Side-chain preferences of a minibinder against Cas2

The starting design is a 90-residue minibinder that lays two helices across the strands and neighbouring loops of its target, the CRISPR-associated endoribonuclease Cas2 from Actinomycetes. All structures and binding effects here are computed, not measured.

Target sequence: MYVIVVYDTAANRNPKILRTCRQYLHHVQRSVFEGNLSDAQLRRFRSAVDKAIDASYDSVLVYTFPPGTTGQRQEWGRSQPSPSDIL

Starting binder sequence: SPSNEEILRILREMAIELKPEIKALIASDTATARDLRMFENLHEAGKKLARKYSKDKNSPLFKDIMRRLKEVKAELAKLKKRVAELKAAQ

Modelled complex:
Amino acid sequence: MYVIVVYDTAANRNPKILRTCRQYLHHVQRSVFEGNLSDAQLRRFRSAVDKAIDASYDSVLVYTFPPGTTGQRQEWGRSQPSPSDIL
Amino acid sequence: SPSNEEILRILREMAIELKPEIKALIASDTATARDLRMFENLHEAGKKLARKYSKDKNSPLFKDIMRRLKEVKAELAKLKKRVAELKAAQ
Repeated sequence: MYVIVVYDTAANRNPKILRTCRQYLHHVQRSVFEGNLSDAQLRRFRSAVDKAIDASYDSVLVYTFPPGTTGQRQEWGRSQPSPSDIL
Repeated sequence: SPSNEEILRILREMAIELKPEIKALIASDTATARDLRMFENLHEAGKKLARKYSKDKNSPLFKDIMRRLKEVKAELAKLKKRVAELKAAQ
């Protein structure tokens, strides 16, 4: 499947997330990577990203485009707070 | 592996989805400078990737991608203003 990744991490974690993305994907610019991954490669990539980030602070957006389907957006790490959570 | 044409169609789909995602952030109380940076980076990468994978800059597909990314840029300008408003309200 085709994958596009953008991340925003604390500066001290940037070298590790950059190296992790380089192992699986092609660098486009800044914090954006793209490439083609199998399902198994995507699972390994997610595991490696989880080890490289602080999930309570860092944000990673992952767009996946499986063949013949619409794209999907996933958030790995910290989601933005929502004021609609009052229930 | 996807062909260049398949990647260009994916970039069009991404550009179509980015506009409403950004509009939703503008309408919310939750937009941050991080959101702005991440979507700005995606927009610039989208332009770079469209140019990388297009054989013909006059093709309808390439022109459609670039038009949609121009619309995304306009929404990003609005998001930038919204983020500044939310910061000032803190």

On binder helix 1, Ile7, Ile10 and Met14 cover target Tyr2, Ile4 and Phe65, while Glu21 reaches target Tyr63 and Arg73. Helix 2 sets Met38 and Leu42 against the strands around target Val6. Charged pairs flank them: binder Arg34 and Arg37 meet target Asp8, and binder Lys52 meets target Glu34. Every mutation is in the binder, and each variant is built from and compared with the incumbent, the best design so far.

1. I7S with L49Y is predicted to bind far worse. Ile7 rests on target Tyr2, and the small, polar serine gives up that contact. On helix 2, Tyr49 hydrogen-bonds to the same tyrosine but loses the leucine's contact with target Val28. Lost hydrophobic packing is a plausible cause, though the two mutations cannot be separated.

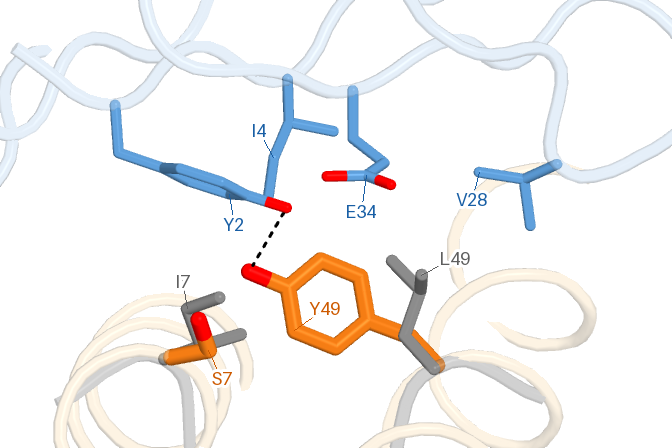
L49Y and I7S near target Tyr2, Val28 and Glu34, with old side chains gray, new ones orange and target residues blue. In every panel, a dashed line is a polar contact in that particular model; some don't hold up in repeat predictions, and the text doesn't count them.

2. E21D leaves computed binding about the same. The shorter acid keeps the salt bridge to target Arg73, drops the hydrogen bond to target Tyr63 and picks up contact with target Pro83. The loss and gain may roughly cancel, and the starting design stays the incumbent.

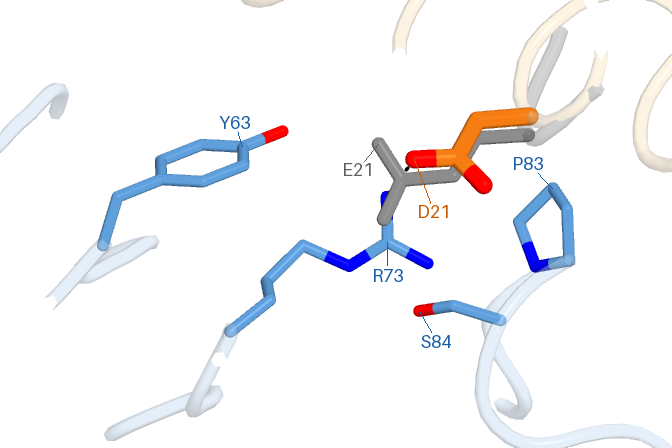
E21D with target Tyr63, Arg73 and Pro83.

3. With E21D and M38R together, computed binding goes down. Asp21 again pairs with target Arg73. Met38 spreads over target Val6, Tyr7, Asp8, Ser59 and Leu61; arginine lets go of Tyr7 and Asp8 while hydrogen-bonding to Ser59 and forming a salt bridge with target Glu75. Since E21D alone is neutral, M38R is the likelier cause, its polar links apparently a poor trade for methionine's fit.

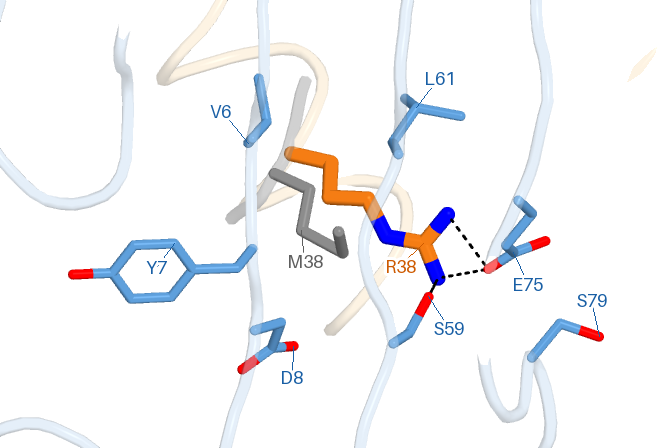
M38R with target Val6, Tyr7, Asp8, Ser59, Leu61 and Glu75.

4. L42F plus K48Q has a strongly negative predicted effect. Phe42 keeps the leucine's contacts with target Val6 and Tyr63 and adds target Ile4 and Leu61. Gln48 hydrogen-bonds to target Gln29, whereas lysine holds the backbone of target Val28. Between them, binder Asn41 and Ala45 lose packing, so the bulky ring may unseat helix 2, but either mutation could be responsible.

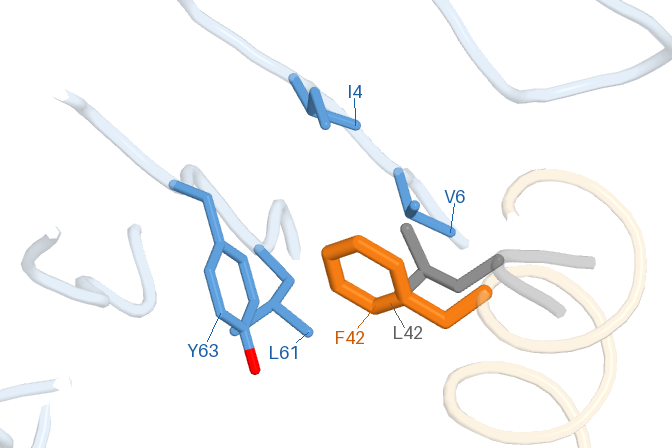
L42F with target Ile4, Val6, Leu61 and Tyr63.

5. D35T and L42E send computed binding sharply down. The model cannot place this variant reliably, so its contacts are unknown. In the incumbent, Asp35 touches target Gln80 and Leu42 covers target Val6 and Tyr63. Burying a carboxylate on that nonpolar patch is probably costly, although D35T may contribute too.

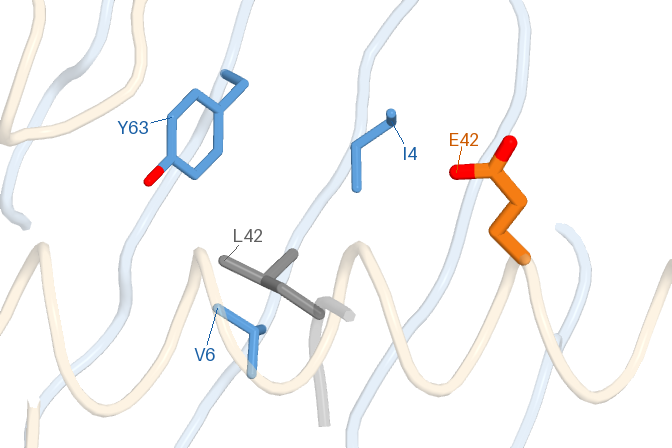
L42E laid onto the earlier design's pose, with target Ile4, Val6 and Tyr63.

6. R37H makes little difference to predicted binding. Arg37 forms a salt bridge with target Asp8, while histidine finds no lasting partner. Binder Arg34 still engages that aspartate, and binder Asp35 gains a salt bridge to target Arg78, which may cover the loss.

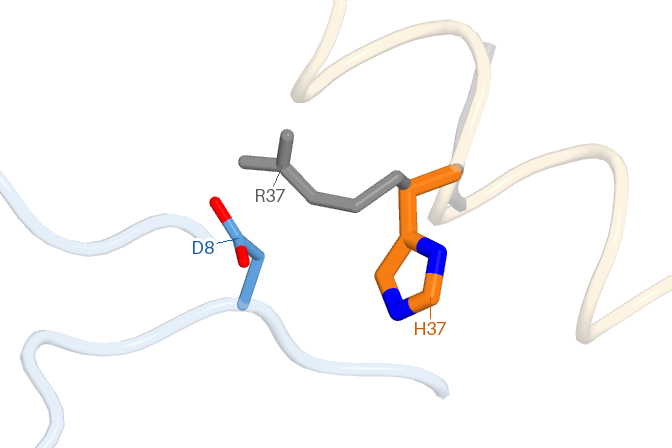
R37H with target Asp8.

7. M38H is predicted to bind about as well as the incumbent. Like methionine, histidine lies against target Val6, Tyr7, Asp8, Ser59 and Leu61, and it adds a hydrogen bond to the serine. Set beside the arginine variant, this suggests that covering the whole patch matters more than being strictly nonpolar. Met38 stays.

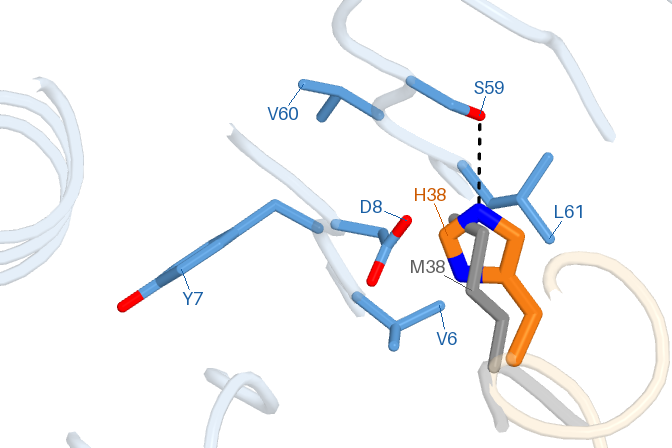
M38H with target Val6, Tyr7, Asp8, Ser59 and Leu61.

8. For L42A, the predicted effect is large and negative. Alanine only grazes target Val6 and no longer reaches target Tyr63, while binder Met14 shifts from target Ile4 to that tyrosine. This single mutation shows that the leucine matters, most likely because it fills a hydrophobic space that a methyl group leaves open.

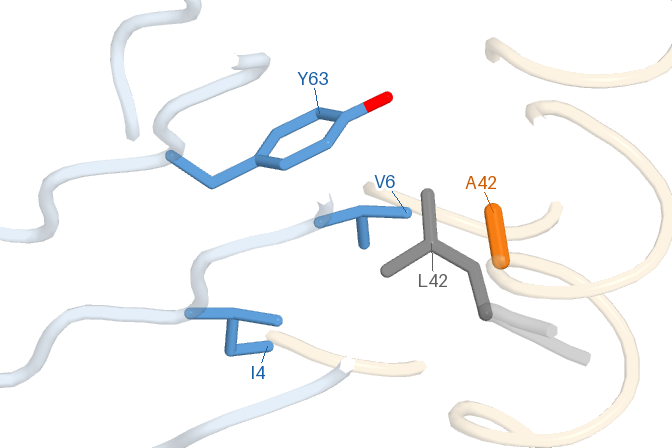
L42A with target Ile4, Val6 and Tyr63.

9. F39Y with E44N is predicted to bind better. On helix 2, Phe39 only brushes target Tyr63, whereas tyrosine sits against target Leu61 and hydrogen-bonds to target Arg73. Binder Glu21 also gains packing against target Tyr63 and Arg73. Position 44 hardly meets target Gln29 before or after, so the contacts point to Tyr39 without proving it responsible. Both mutations enter the new incumbent.

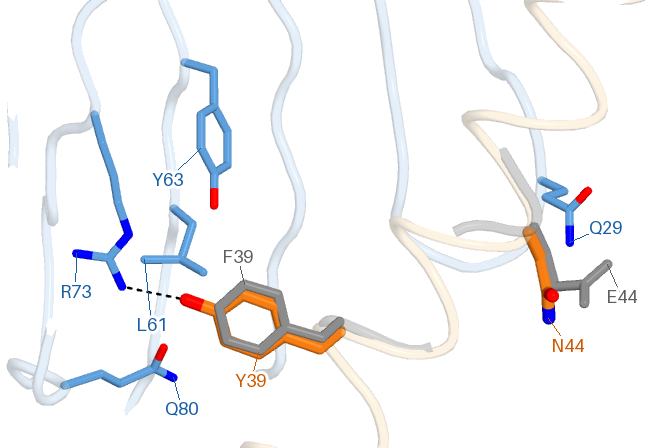
F39Y and E44N with target Gln29, Leu61, Tyr63 and Arg73.

10. E21D, on this new background, lowers computed binding. Aspartate holds on to target Arg73 but loses the hydrogen bond to target Tyr63, along with packing on that ring and on target Pro83. Glutamate makes more contacts here than in the starting design, which may explain why the same shortening now has a cost.

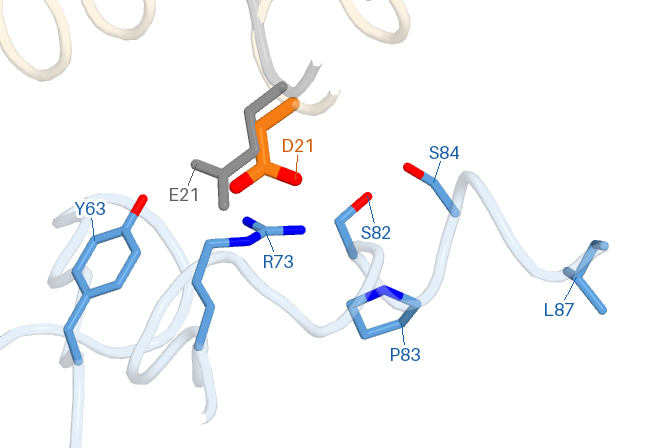
E21D with target Tyr63, Arg73, Pro83 and Leu87.

11. With M38V, computed binding falls steeply. Of the patch that methionine covers, valine touches only target Val6. Its short, branched side chain seems unable to reach across to target Ser59 and Leu61 as methionine and histidine do, and valine is also less at home in a helix.

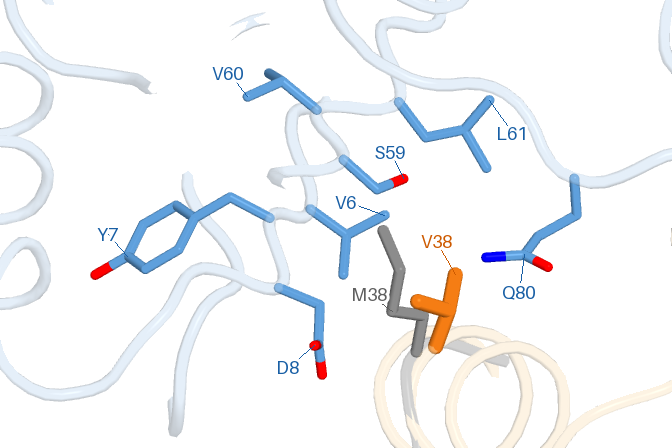
M38V with target Val6, Tyr7, Asp8, Ser59 and Leu61.

12. I7V and I10W together have a roughly neutral predicted effect. Val7 still meets target Tyr2, and Trp10 covers target Tyr2 and Phe65 as isoleucine does. This end of helix 1 appears to accept different sizes of hydrophobic side chain, at least in this pairing. Neither mutation is kept.

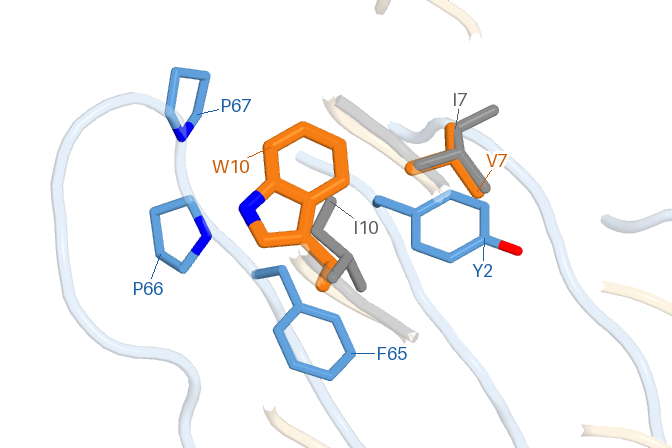
I10W and I7V with target Tyr2 and Phe65.

13. The variant carrying D35L and K52N is predicted to bind much worse. It removes the side chains behind two polar links at opposite ends of helix 2: Asp35's hydrogen bond to target Gln80 and Lys52's salt bridge with target Glu34. No dependable bound structure emerges, so the contacts cannot show which change matters or why.

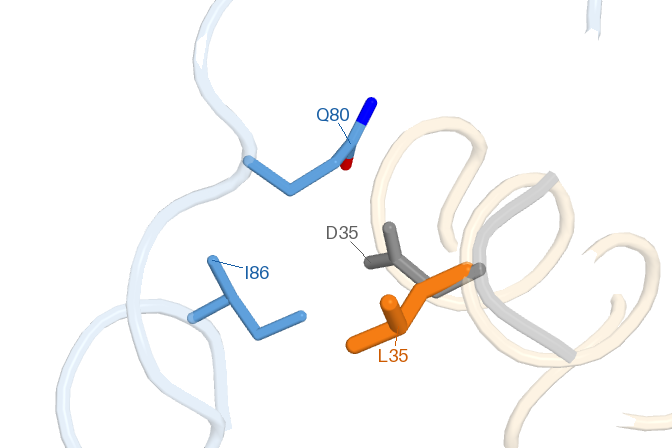
D35L with target Gln80 and Ile86.

14. E17M raises computed binding. On helix 1, Glu17 touches only the target's terminal Leu87, while methionine settles against target Tyr63, Phe65, Gly71 and Gln72. Neighbouring binder Leu18 also comes onto target Tyr63. A flexible, nonpolar side chain probably suits these aromatic rings better than an acid does. The gain comes even though binder Lys52 and Tyr53 lose their links to target Glu34, and E17M joins the incumbent.

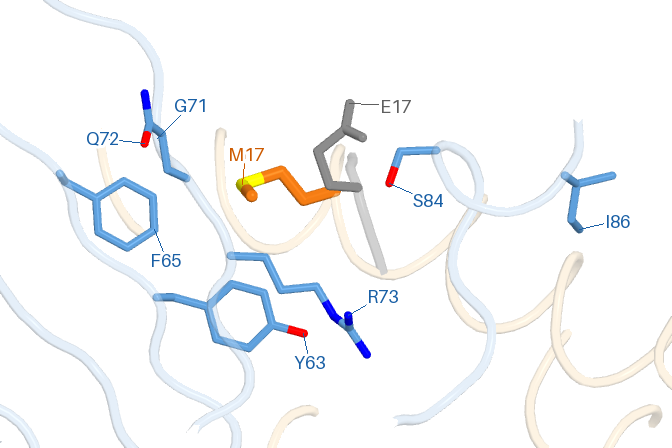
E17M with target Tyr63, Phe65, Gly71 and Gln72.

15. L42D has a strongly negative predicted effect. The model finds no convincing way to seat the binder, so there are no new contacts to read. Aspartate is both smaller than leucine and charged, presumably a poor match for target Val6 and Tyr63. That agrees with the alanine and glutamate variants.

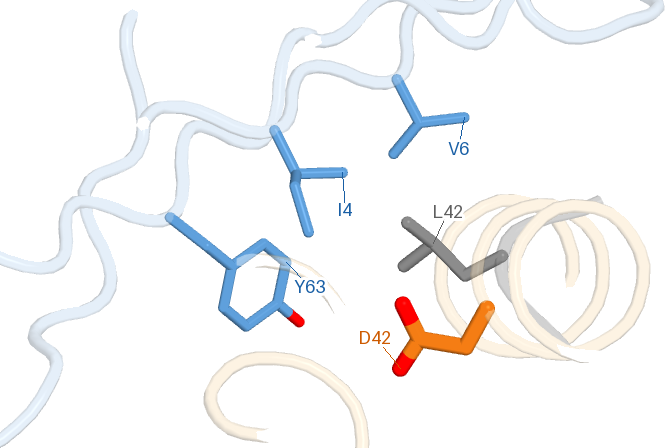
L42D laid onto the earlier design's pose, with target Ile4, Val6 and Tyr63.

16. After P20V and A24I, computed binding is essentially unchanged. Position 20 stays clear of the target either way. Ile24 extends the alanine's contact with target Pro83 to target Ile86 and Leu87, and the links to target Glu34 return. The contacts do not explain why these additions bring no gain, and the incumbent stands.

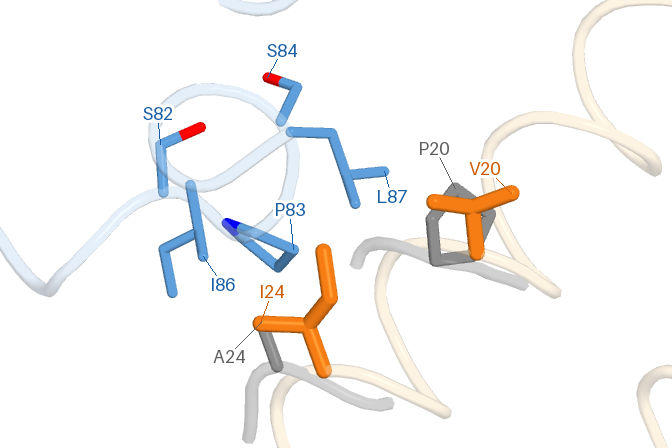
A24I and P20V with target Pro83, Ile86 and Leu87.

17. A45G leaves predicted binding about level. Alanine rests on target Val28 and Val32, whereas glycine only skims target Val28 and Gln29. Nearby, binder Asn41 gains hydrogen bonds to target Gln29 and Ser31, perhaps making up for the missing methyl group. Ala45 is retained.

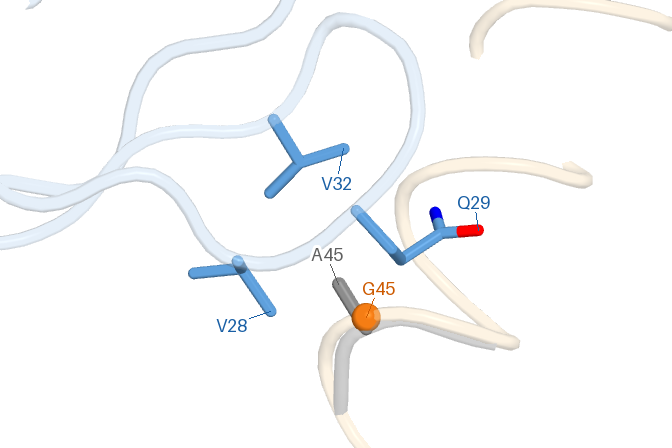
A45G with target Val28, Gln29 and Val32.

18. L18D with L25F takes computed binding far down. In the incumbent, Leu18 lies against target Tyr63 and Leu25 has no consistent target contact. The variant's placement is too uncertain to interpret. An acid beside the aromatic patch could be the problem, as could the larger ring at position 25 or a disturbance of the binder's own fold.

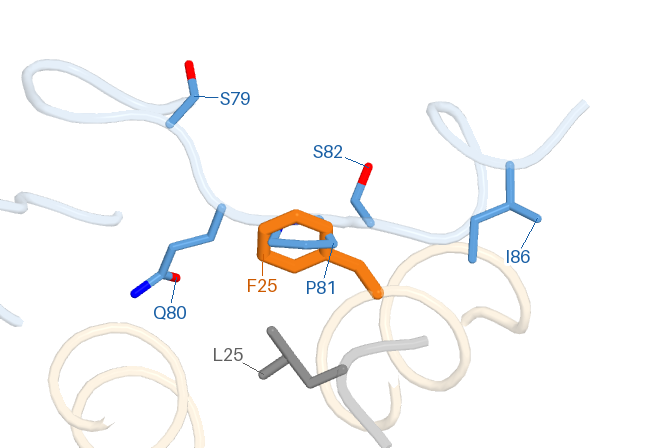
L25F laid onto the earlier design's pose, with target Gln80, Pro81 and Ile86.

The best design overall is variant 14, which carries E17M, F39Y and E44N and is predicted to bind far better than the start, with a confidently modelled interface.

Final binder sequence: SPSNEEILRILREMAIMLKPEIKALIASDTATARDLRMYENLHNAGKKLARKYSKDKNSPLFKDIMRRLKEVKAELAKLKKRVAELKAAQ

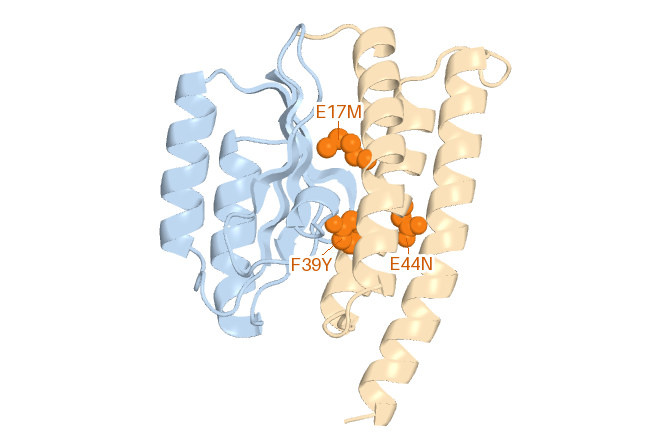
The whole final complex, with the target pale blue, the binder pale orange and the side chains changed by E17M, F39Y and E44N as orange spheres.

The predictions favor a binder that fits closely over the target's strands around Val6, Leu61, Tyr63 and Phe65. On binder helix 2, that means leucine at 42 and a side chain at 38 that spans its patch, either methionine or histidine. Tyrosine at 39, tested only alongside Asn44, adds a hydrogen bond to target Arg73. On helix 1, they favor methionine at 17, glutamate at 21 to reach both target Tyr63 and Arg73, and probably hydrophobic residues at 7, 10 and 18. Binder Arg34 pairs with target Asp8 in both the starting and final designs, though no variant tests it.

The clearest things to avoid are a small or acidic residue at binder position 42, valine or probably arginine at 38, and aspartate at 21 once Tyr39 and Asn44 are present. Phe42, Ser7 and Asp18 look risky, as does replacing Asp35, but that evidence comes only from paired mutations. Binder positions 20, 24, 37 and 45 tolerate the changes tried without any predicted benefit.